Reshaping a nanobody against a PAAR domain protein

The target is a PAAR domain-containing protein from Paraburkholderia bannensis, or possibly one domain of it. The site is a stretch of strands and their neighbouring loops, and the binder is a nanobody (VHH).

Target sequence: MRRNVLLQGDKSSAGGVVTQGIQGTFNNGVLLAFLGATVSCPACNTTGYIVPTGPRLAGDLMGKRVALDGDLCACRCSPQPTMRASNSGVARTFDVGALAGLS

Starting nanobody: QVQLVESGGGLVQAGGSLRLSCAASGLTFSTYTVGWFRQAPGKEREFVAAIYSGWFPLYADSVKGRFTISRDNSKNTQYLQMNSLKPEDTAVYYCAAAERNRFFDVENAKYWGQGTQVTVSS

Predicted structure:
């Protein structure tokens, strides 16, 4: 399974915009987003946070964990919006075969 | 019957530490987001910290780096370690639980503890 990495400036399904990124990380001049990064959500007028959904690989990047396509925006919208990655060039890959006993 | 019971509040000097406990019964952390709010005199309750998605802690900006939320599933208890306390941390601290898919705020919190007073003297 492949999930693209979220970037600063990426949007939620409710039009929220990621306002933070990891300093020192660039994807064509745009910072990688991280879990706990703020999201300015116009639909509910709250500052939300990216929170994880689904399986997560271990490891930090510069003391932060990268946020992935499909993570949630924890804001006052109900249901919580999903974060949508704008890029296809940077991703995290999961070994689903290990869960099924193939690896 | 769901109950949340806070303990560990008290009086402490500025720069000191306290550890709050929230013992839960009648619910499990698997279906609820459990966290902390606080209310200073004359102010609204404000978010302090919660554990999202079963493992991911989030903190209010005013407490980041000083407070640590954790839990012990075997005791069905959540903790708030409060270090480097300041007079502005003085408040009644409430443990609260909201359904996991809801934003963790006062409106969505389904269960509340009685509160425990924390007083930080200068």
């Amino acid at each position: 399974m492949r999930r693209n990495v979220l970037l600063q400036g990426d949007k939620s399904s409710a039009g929220g915009v990621v306002t933070q990124g990891i300093q020192g990380t660039f994807n064509n001049g745009v910072l990688l987003a991280f879990l706990g990064a703020t999201v300015s959500c116009p639909a509910c007028n709250t500052t939300g946070y990216i929170v994880p959904t689904g399986p997560r690989l271990a490891g930090d990047l510069m003391g932060k964990r990268v946020a992935l396509d499909g993570d949630l925006c924890a804001c006052r919208c109900s249901p919580q919006p999903t974060m949508r990655a704008s890029n296809s060039g940077v991703a995290r890959t999961f070994d689903v075969g290990a869960l099924a006993g193939l690896s | 019957q769901v109950q949340l019971v806070e303990s560990g509040g008290g009086l402490v000097q500025a720069g000191g530490s306290l550890r709050l406990s929230c013992a839960a019964s009648g619910l499990t952390f698997s279906t609820y987001t459990v966290g902390w709010f606080r209310q200073a005199p004359g102010k609204e309750r404000e978010f302090v910290a919660a554990i999202y998605s079963g493992w991911f802690p989030l903190y209010a900006d005013s407490v980041k780096g000083r407070f640590t939320i954790s839990r012990d599933n075997s005791k069905n208890t959540q903790y708030l370690q409060m270090n480097s306390l300041k007079p502005e941390d003085t408040a009644v601290y409430y443990c609260a639980a909201a359904e996991r898919n809801r934003f963790f705020d006062v409106e969505n919190a389904k269960y509340w503890g009685q509160g425990t007073q924390v007083t930080v003297s200068s």

Every structure here, and every verdict on whether binding improves, worsens or holds, comes from computation rather than measurement. Numbering runs sequentially along each chain, not by an antibody scheme.

In the starting model, the nanobody's CDR2 loop lies against target residues including L35, Y49, V51 and P52, while CDR3 meets target A74, C75 and R76. Each variant is built on and compared with the reference, meaning the best design so far, and only replacements that improve on it are carried forward.

The first variant is Y52F+N101G. Binder Y52 rests against target V51 and A74, and binder N101 only grazes target Q80. Predicted binding is about the same. F52 sits against target Y49 and V51, while G101 still brushes Q80, suggesting that the tyrosine hydroxyl and the asparagine side chain add little in this design.

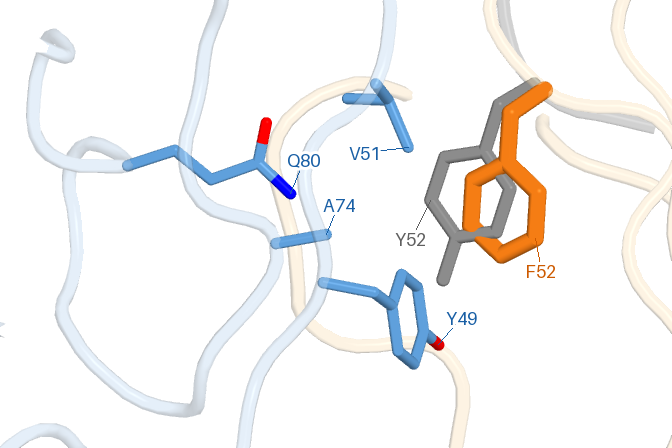
Y52F, with the old side chain in gray, the new one in orange and target Y49, V51, A74 and Q80 in blue. Throughout, dashed lines are the polar contacts of just the one model drawn; the text counts only contacts that most of the models share.

W55H+F103N changes an aromatic residue in each of those two loops. Binder W55 lies against target L35, P52, R56 and R65, and binder F103 covers target A74, C75 and R76. This variant is expected to be a weaker binder. It cannot be placed on the target with confidence. Smaller, more polar side chains probably give up useful nonpolar contact, though either replacement could be responsible.

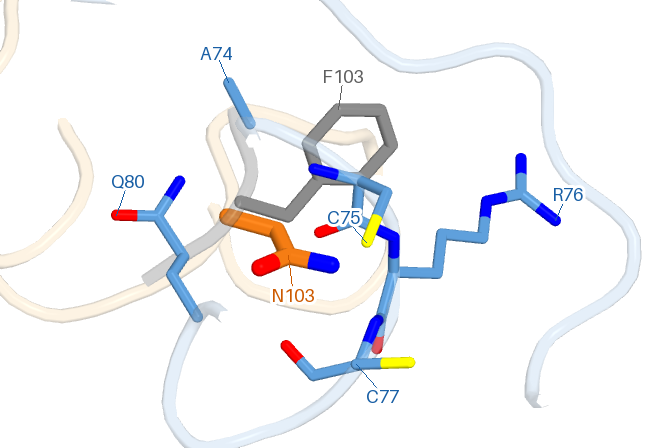
F103N, laid onto the reference pose, near target A74, C75 and R76.

In F56I+R102I, the outgoing F56 contacts target L35, G36 and P52, while R102 skims target S78 and Q80. The result is expected to bind about as well as the reference. I56 keeps L35 and P52, and I102 has no stable partner. Binder S53 loses its hydrogen bond to the target P52 backbone, and binder W55 loses target R56. Even so, a branched hydrophobic side chain seems an adequate substitute for the ring.

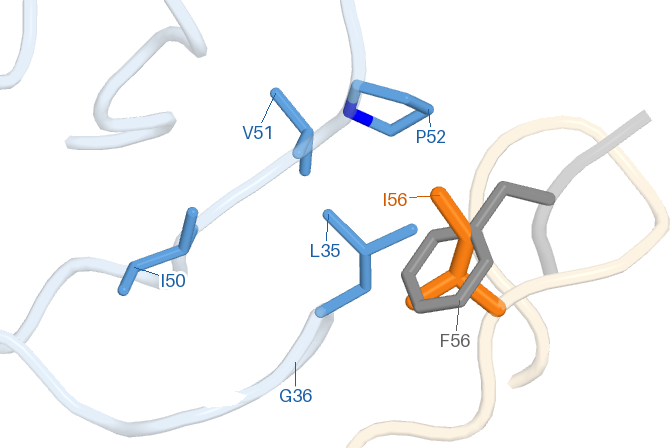
F56I beside target L35, G36, V51 and P52.

R102Y+D105Q replaces the same arginine along with binder D105, which forms a salt bridge with target R76. Little change in binding is predicted. Q105 hydrogen bonds to R76, and Y102 stays at the fringe. Binder F56 adds target V51, and binder N101 gains backbone hydrogen bonds with target Q80. These contacts may offset the lost charge pair.

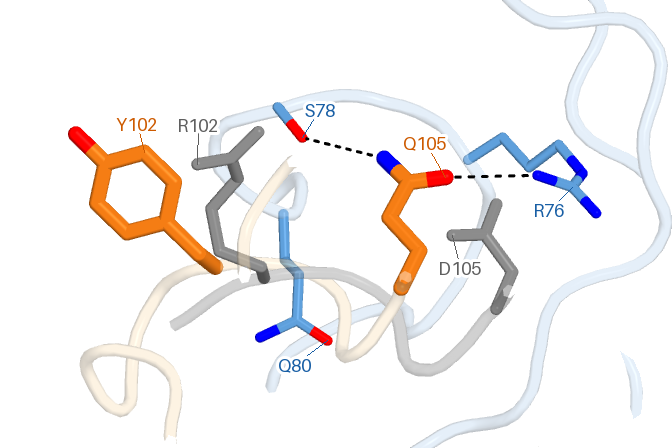
D105Q and R102Y with target R76, S78 and Q80.

F56W+N101F enlarges two binder residues, one lying on target L35, G36 and P52, the other just reaching target Q80. The variant is expected to be a comparable binder. Its pose shifts, however: W56 meets target F34 and K64, while F101 lies against target V51 and P52 and makes a backbone hydrogen bond to Q80. Binder Y52 trades target V51 for Y49, binder F103 adds target T46, and binder S53 and W55 lose the P52 bond and R56 contact respectively. Gains and losses appear to cancel.

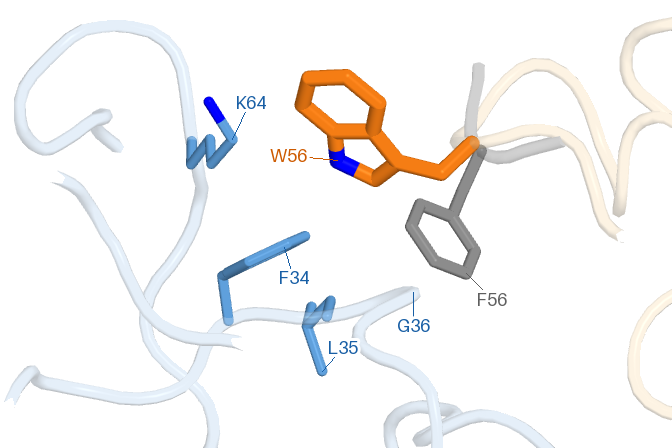
F56W, with the old binder laid onto the new pose, near target F34, L35, G36 and K64.

S53Y replaces the small binder residue that hydrogen bonds to the backbone of target P52. A weaker binder is expected, and no reliable pose emerges. Serine can bond to a backbone at close range, whereas tyrosine holds its hydroxyl much farther out and probably crowds the spot.

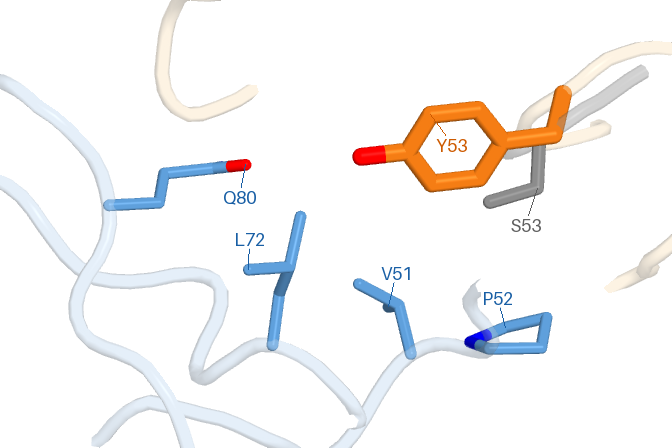
S53Y with target V51, P52, L72 and Q80.

Y52P+F103S removes two binder rings, the first from target V51 and A74, the second from target A74, C75 and R76. The pair is expected to make a weaker binder, with no dependable placement. Lost packing is a plausible cause, and proline may also distort CDR2, but the effects cannot be separated.

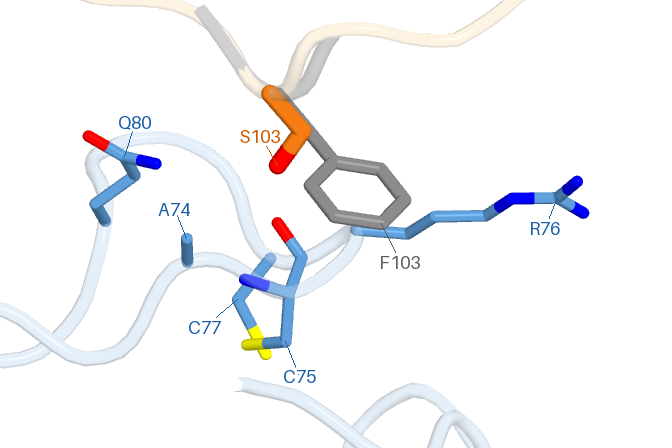
F103S, laid onto the reference pose, beside target A74, C75 and R76.

F103Y adds a hydroxyl to the binder ring covering target A74, C75 and R76. Predicted binding holds steady. Y103 keeps the same partners, which suggests that the ring matters here and the hydroxyl is merely tolerated.

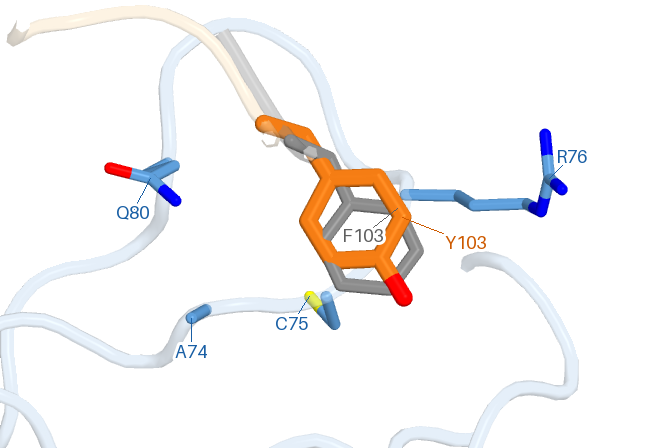
F103Y with target A74, C75, R76 and Q80.

F56P+R102V changes the binder ring on target L35, G36 and P52, and the arginine near target S78 and Q80. This is expected to be a weaker binder, and its position on the target is uncertain. Since position 102 has accepted isoleucine and tyrosine, the likelier cause is proline, which offers less surface and constrains the backbone.

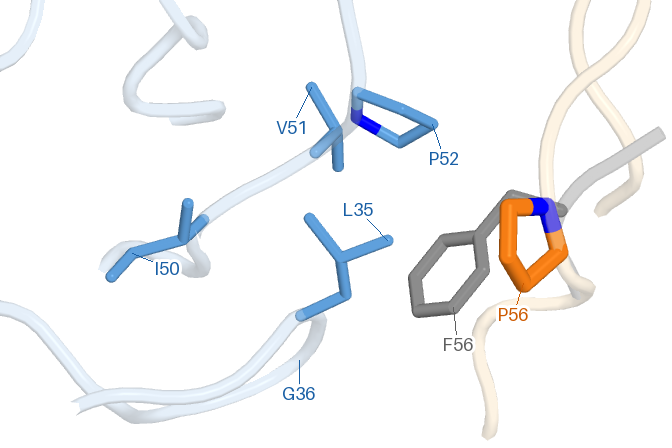
F56P, laid onto the reference pose, near target L35, G36 and P52.

F104Y alters a CDR3 residue with no consistent target contact. The variant is expected to be a stronger binder and becomes the reference. Y104 lies against target T46, T47, Y49, A74, C75 and R76, and hydrogen bonds to the T47 backbone. Binder F103 gives up A74, C75 and R76, while binder N101 gains a backbone hydrogen bond to target Q80. The loop seems to rearrange so that tyrosine takes over its neighbour's patch, probably because it can both cover that surface and anchor itself to an exposed strand backbone.

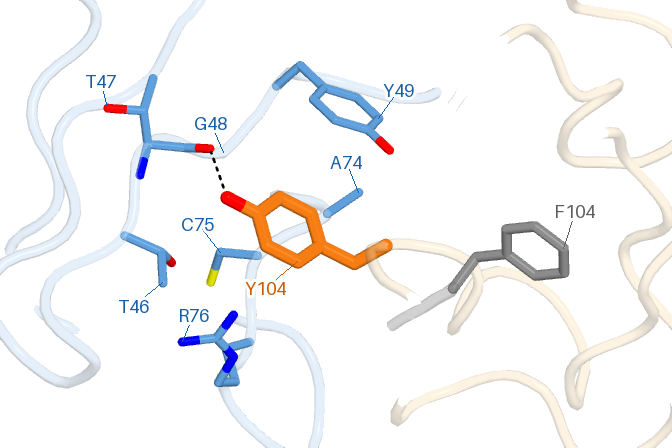
F104Y among target T46, T47, Y49, A74, C75 and R76.

With Y104 in place, F56T puts threonine where the binder ring meets target L35, G36 and P52. A much weaker binder is expected, without a trustworthy pose. Threonine is branched like the tolerated isoleucine, but smaller and polar, so it likely covers this nonpolar patch poorly.

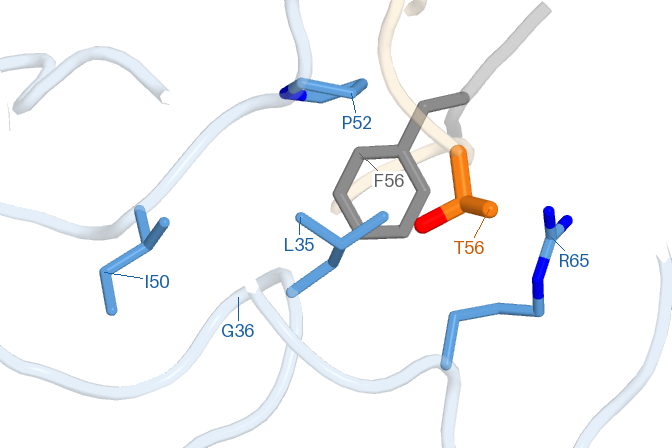
F56T, laid onto the reference pose, with target L35, G36, P52 and R65.

L58H+A109V changes binder L58, which leans on target Y49, and binder A109, which has no regular target partner. This variant is expected to be a much stronger binder, and both replacements enter the reference. H58 still leans on Y49, and V109 stays off the interface, so the contacts do not explain the gain. Histidine might pair better with the tyrosine ring, or valine might steady CDR3, but neither is tested alone.

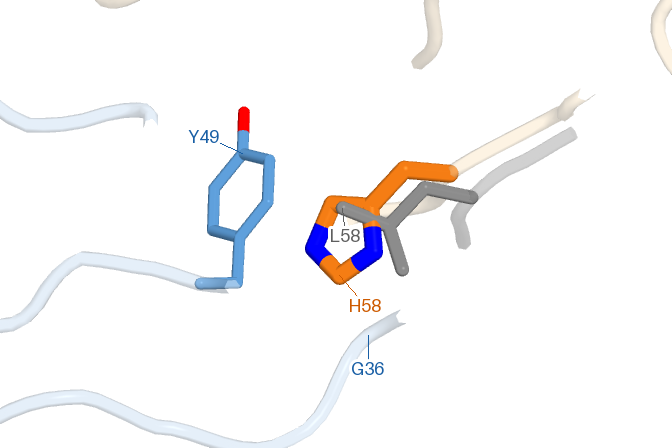
L58H beside target G36 and Y49.

F56T is then made in this reference, where the binder ring touches target L35, G36, V51 and P52. It is expected to give a far weaker binder. No convincing pose is found, so the gains elsewhere apparently cannot stand in for this packing.

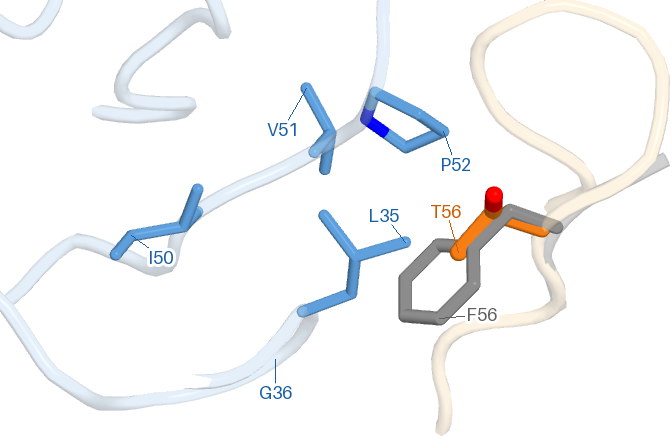
F56T, laid onto the reference pose, near target L35, G36, V51 and P52.

P57T+R100K replaces a residue in CDR2 and one in CDR3, neither in lasting contact with the target. The outcome is expected to be a stronger binder, which becomes the reference. T57 and K100 make no lasting contact either, but binder E107 now rests against target R76, and binder N108 hydrogen bonds to that arginine's backbone. One or both replacements probably act indirectly, by changing how the loops sit.

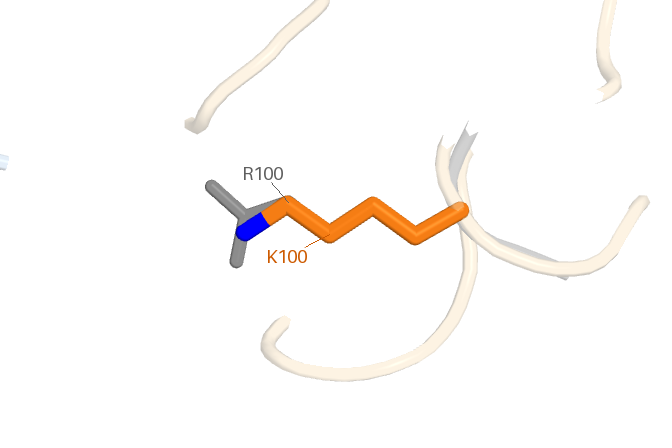
R100K, with no target residue close enough to draw.

In the updated reference, F56T replaces a ring that still lies on target L35, G36, V51 and P52. The variant is expected to be a weaker binder. It adopts a different pose, with T56 touching target G36 and hydrogen bonding to its backbone. That polar contact seems a poor trade for broad hydrophobic coverage.

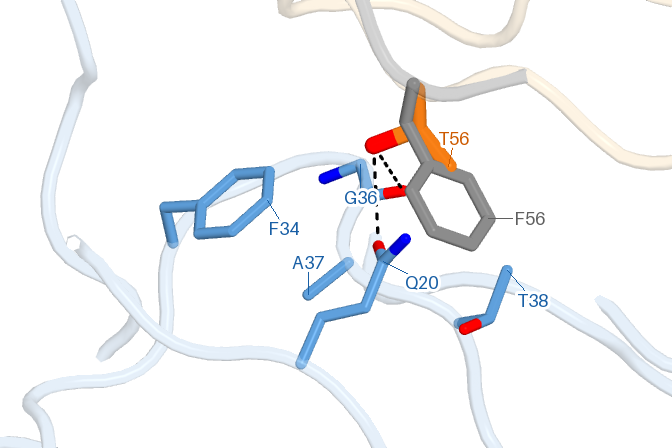
F56T, with the old binder laid onto the new pose, near target F34, G36, A37 and T38.

T33A trims a CDR1 residue that has no persistent target contact. A far weaker binder is expected, and the model settles on no reliable pose. Direct contacts offer no explanation; the threonine may support the neighbouring binding loops.

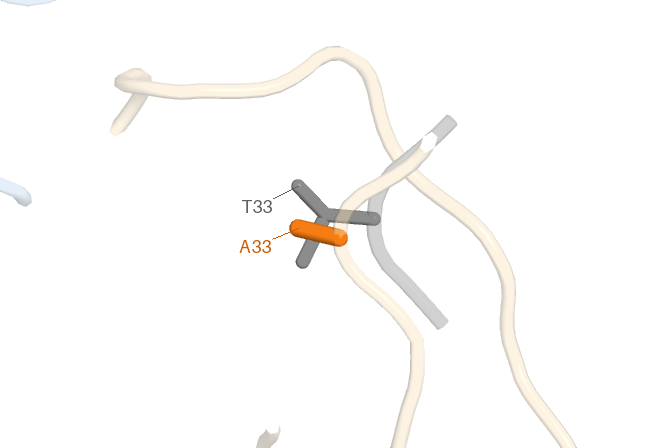
T33A, laid onto the reference pose, with no target residue close enough to draw.

F56T+K110A pairs the replacement over target L35, G36, V51 and P52 with one at binder K110, which lacks a steady partner. This is expected to be a much weaker binder, with its placement unresolved. F56T is the likely cause, given its behaviour alone.

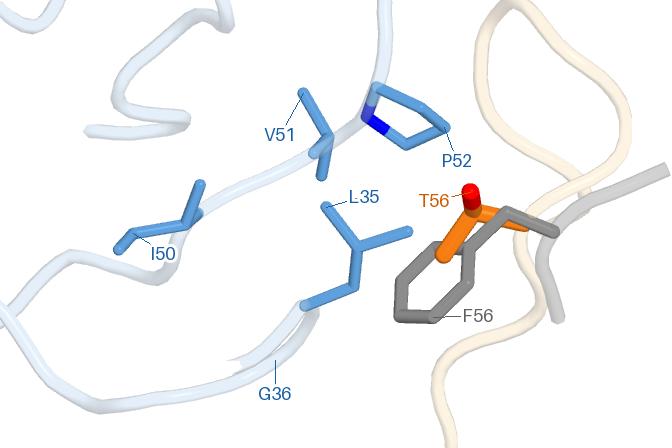
F56T, laid onto the reference pose, beside target L35, G36, I50, V51 and P52.

F29L+T33A changes two CDR1 residues, neither regularly touching the target. The prediction is a much weaker binder that cannot be confidently positioned. T33A alone could account for this, so the effect of F29L remains unknown.

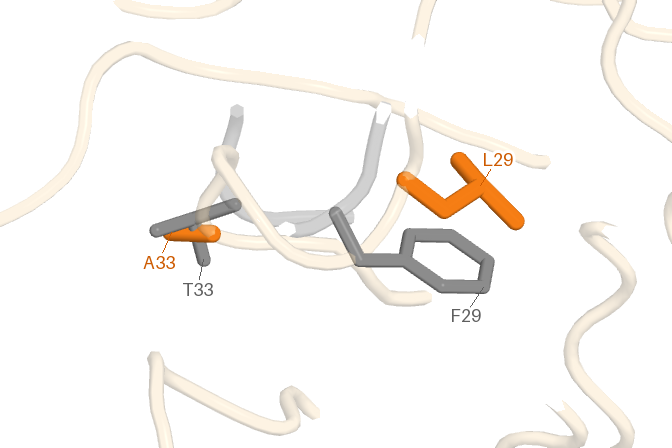
F29L and T33A, laid onto the reference pose, with no target residue close enough to draw.

K110A by itself removes a CDR3 lysine with no stable target contact. The variant is expected to be an about equally good binder, and the reference stays. A110 also has no partner, which supports attributing the earlier paired loss to F56T.

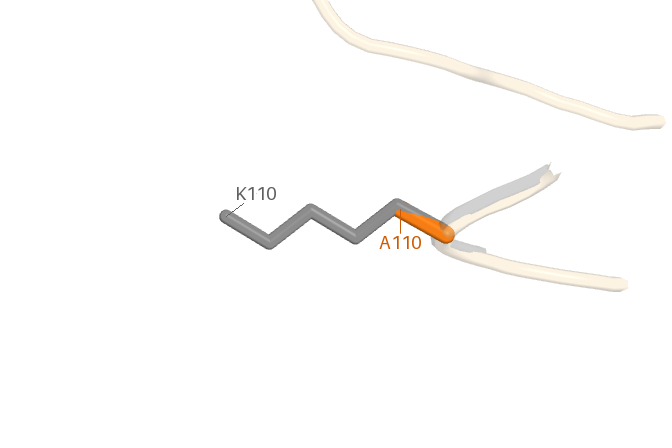
K110A, with no target residue close enough to draw.

The best design overall carries P57T+L58H+R100K+F104Y+A109V. It is expected to be a much stronger binder than the starting nanobody, and its interface is modelled with confidence.

Final sequence: QVQLVESGGGLVQAGGSLRLSCAASGLTFSTYTVGWFRQAPGKEREFVAAIYSGWFTHYADSVKGRFTISRDNSKNTQYLQMNSLKPEDTAVYYCAAAEKNRFYDVENVKYWGQGTQVTVSS

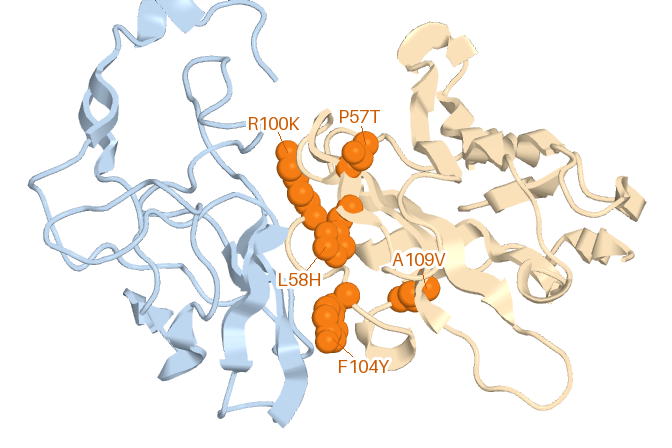
The final complex, with the target in pale blue, the binder in pale orange and side chains that differ from the start as orange spheres.

For this target, the predictions favor a CDR2 that covers the nonpolar surface around target L35, V51 and P52. Binder W55 and F56 do much of that work, with isoleucine or tryptophan tolerated at 56 in paired variants. Small S53 bonds to the target P52 backbone, while binder Y52 and H58 set rings against target Y49.

In CDR3, they favor tyrosine at 104, covering target A74 through R76 and bonding to the target T47 backbone. Polar contacts surround it: binder D105 and E107 form salt bridges with target R76, binder N108 bonds to its backbone, and binder residues 101 to 103 engage target S78 through Q80. Away from the interface, they favor keeping binder T33 and the pairs L58H+A109V and P57T+R100K, whose individual contributions are unknown. They argue against threonine and probably proline at 56, a bulky ring at 53, alanine at 33 and, on the evidence of paired replacements only, giving up the large aromatic side chains at 52, 55 and 103.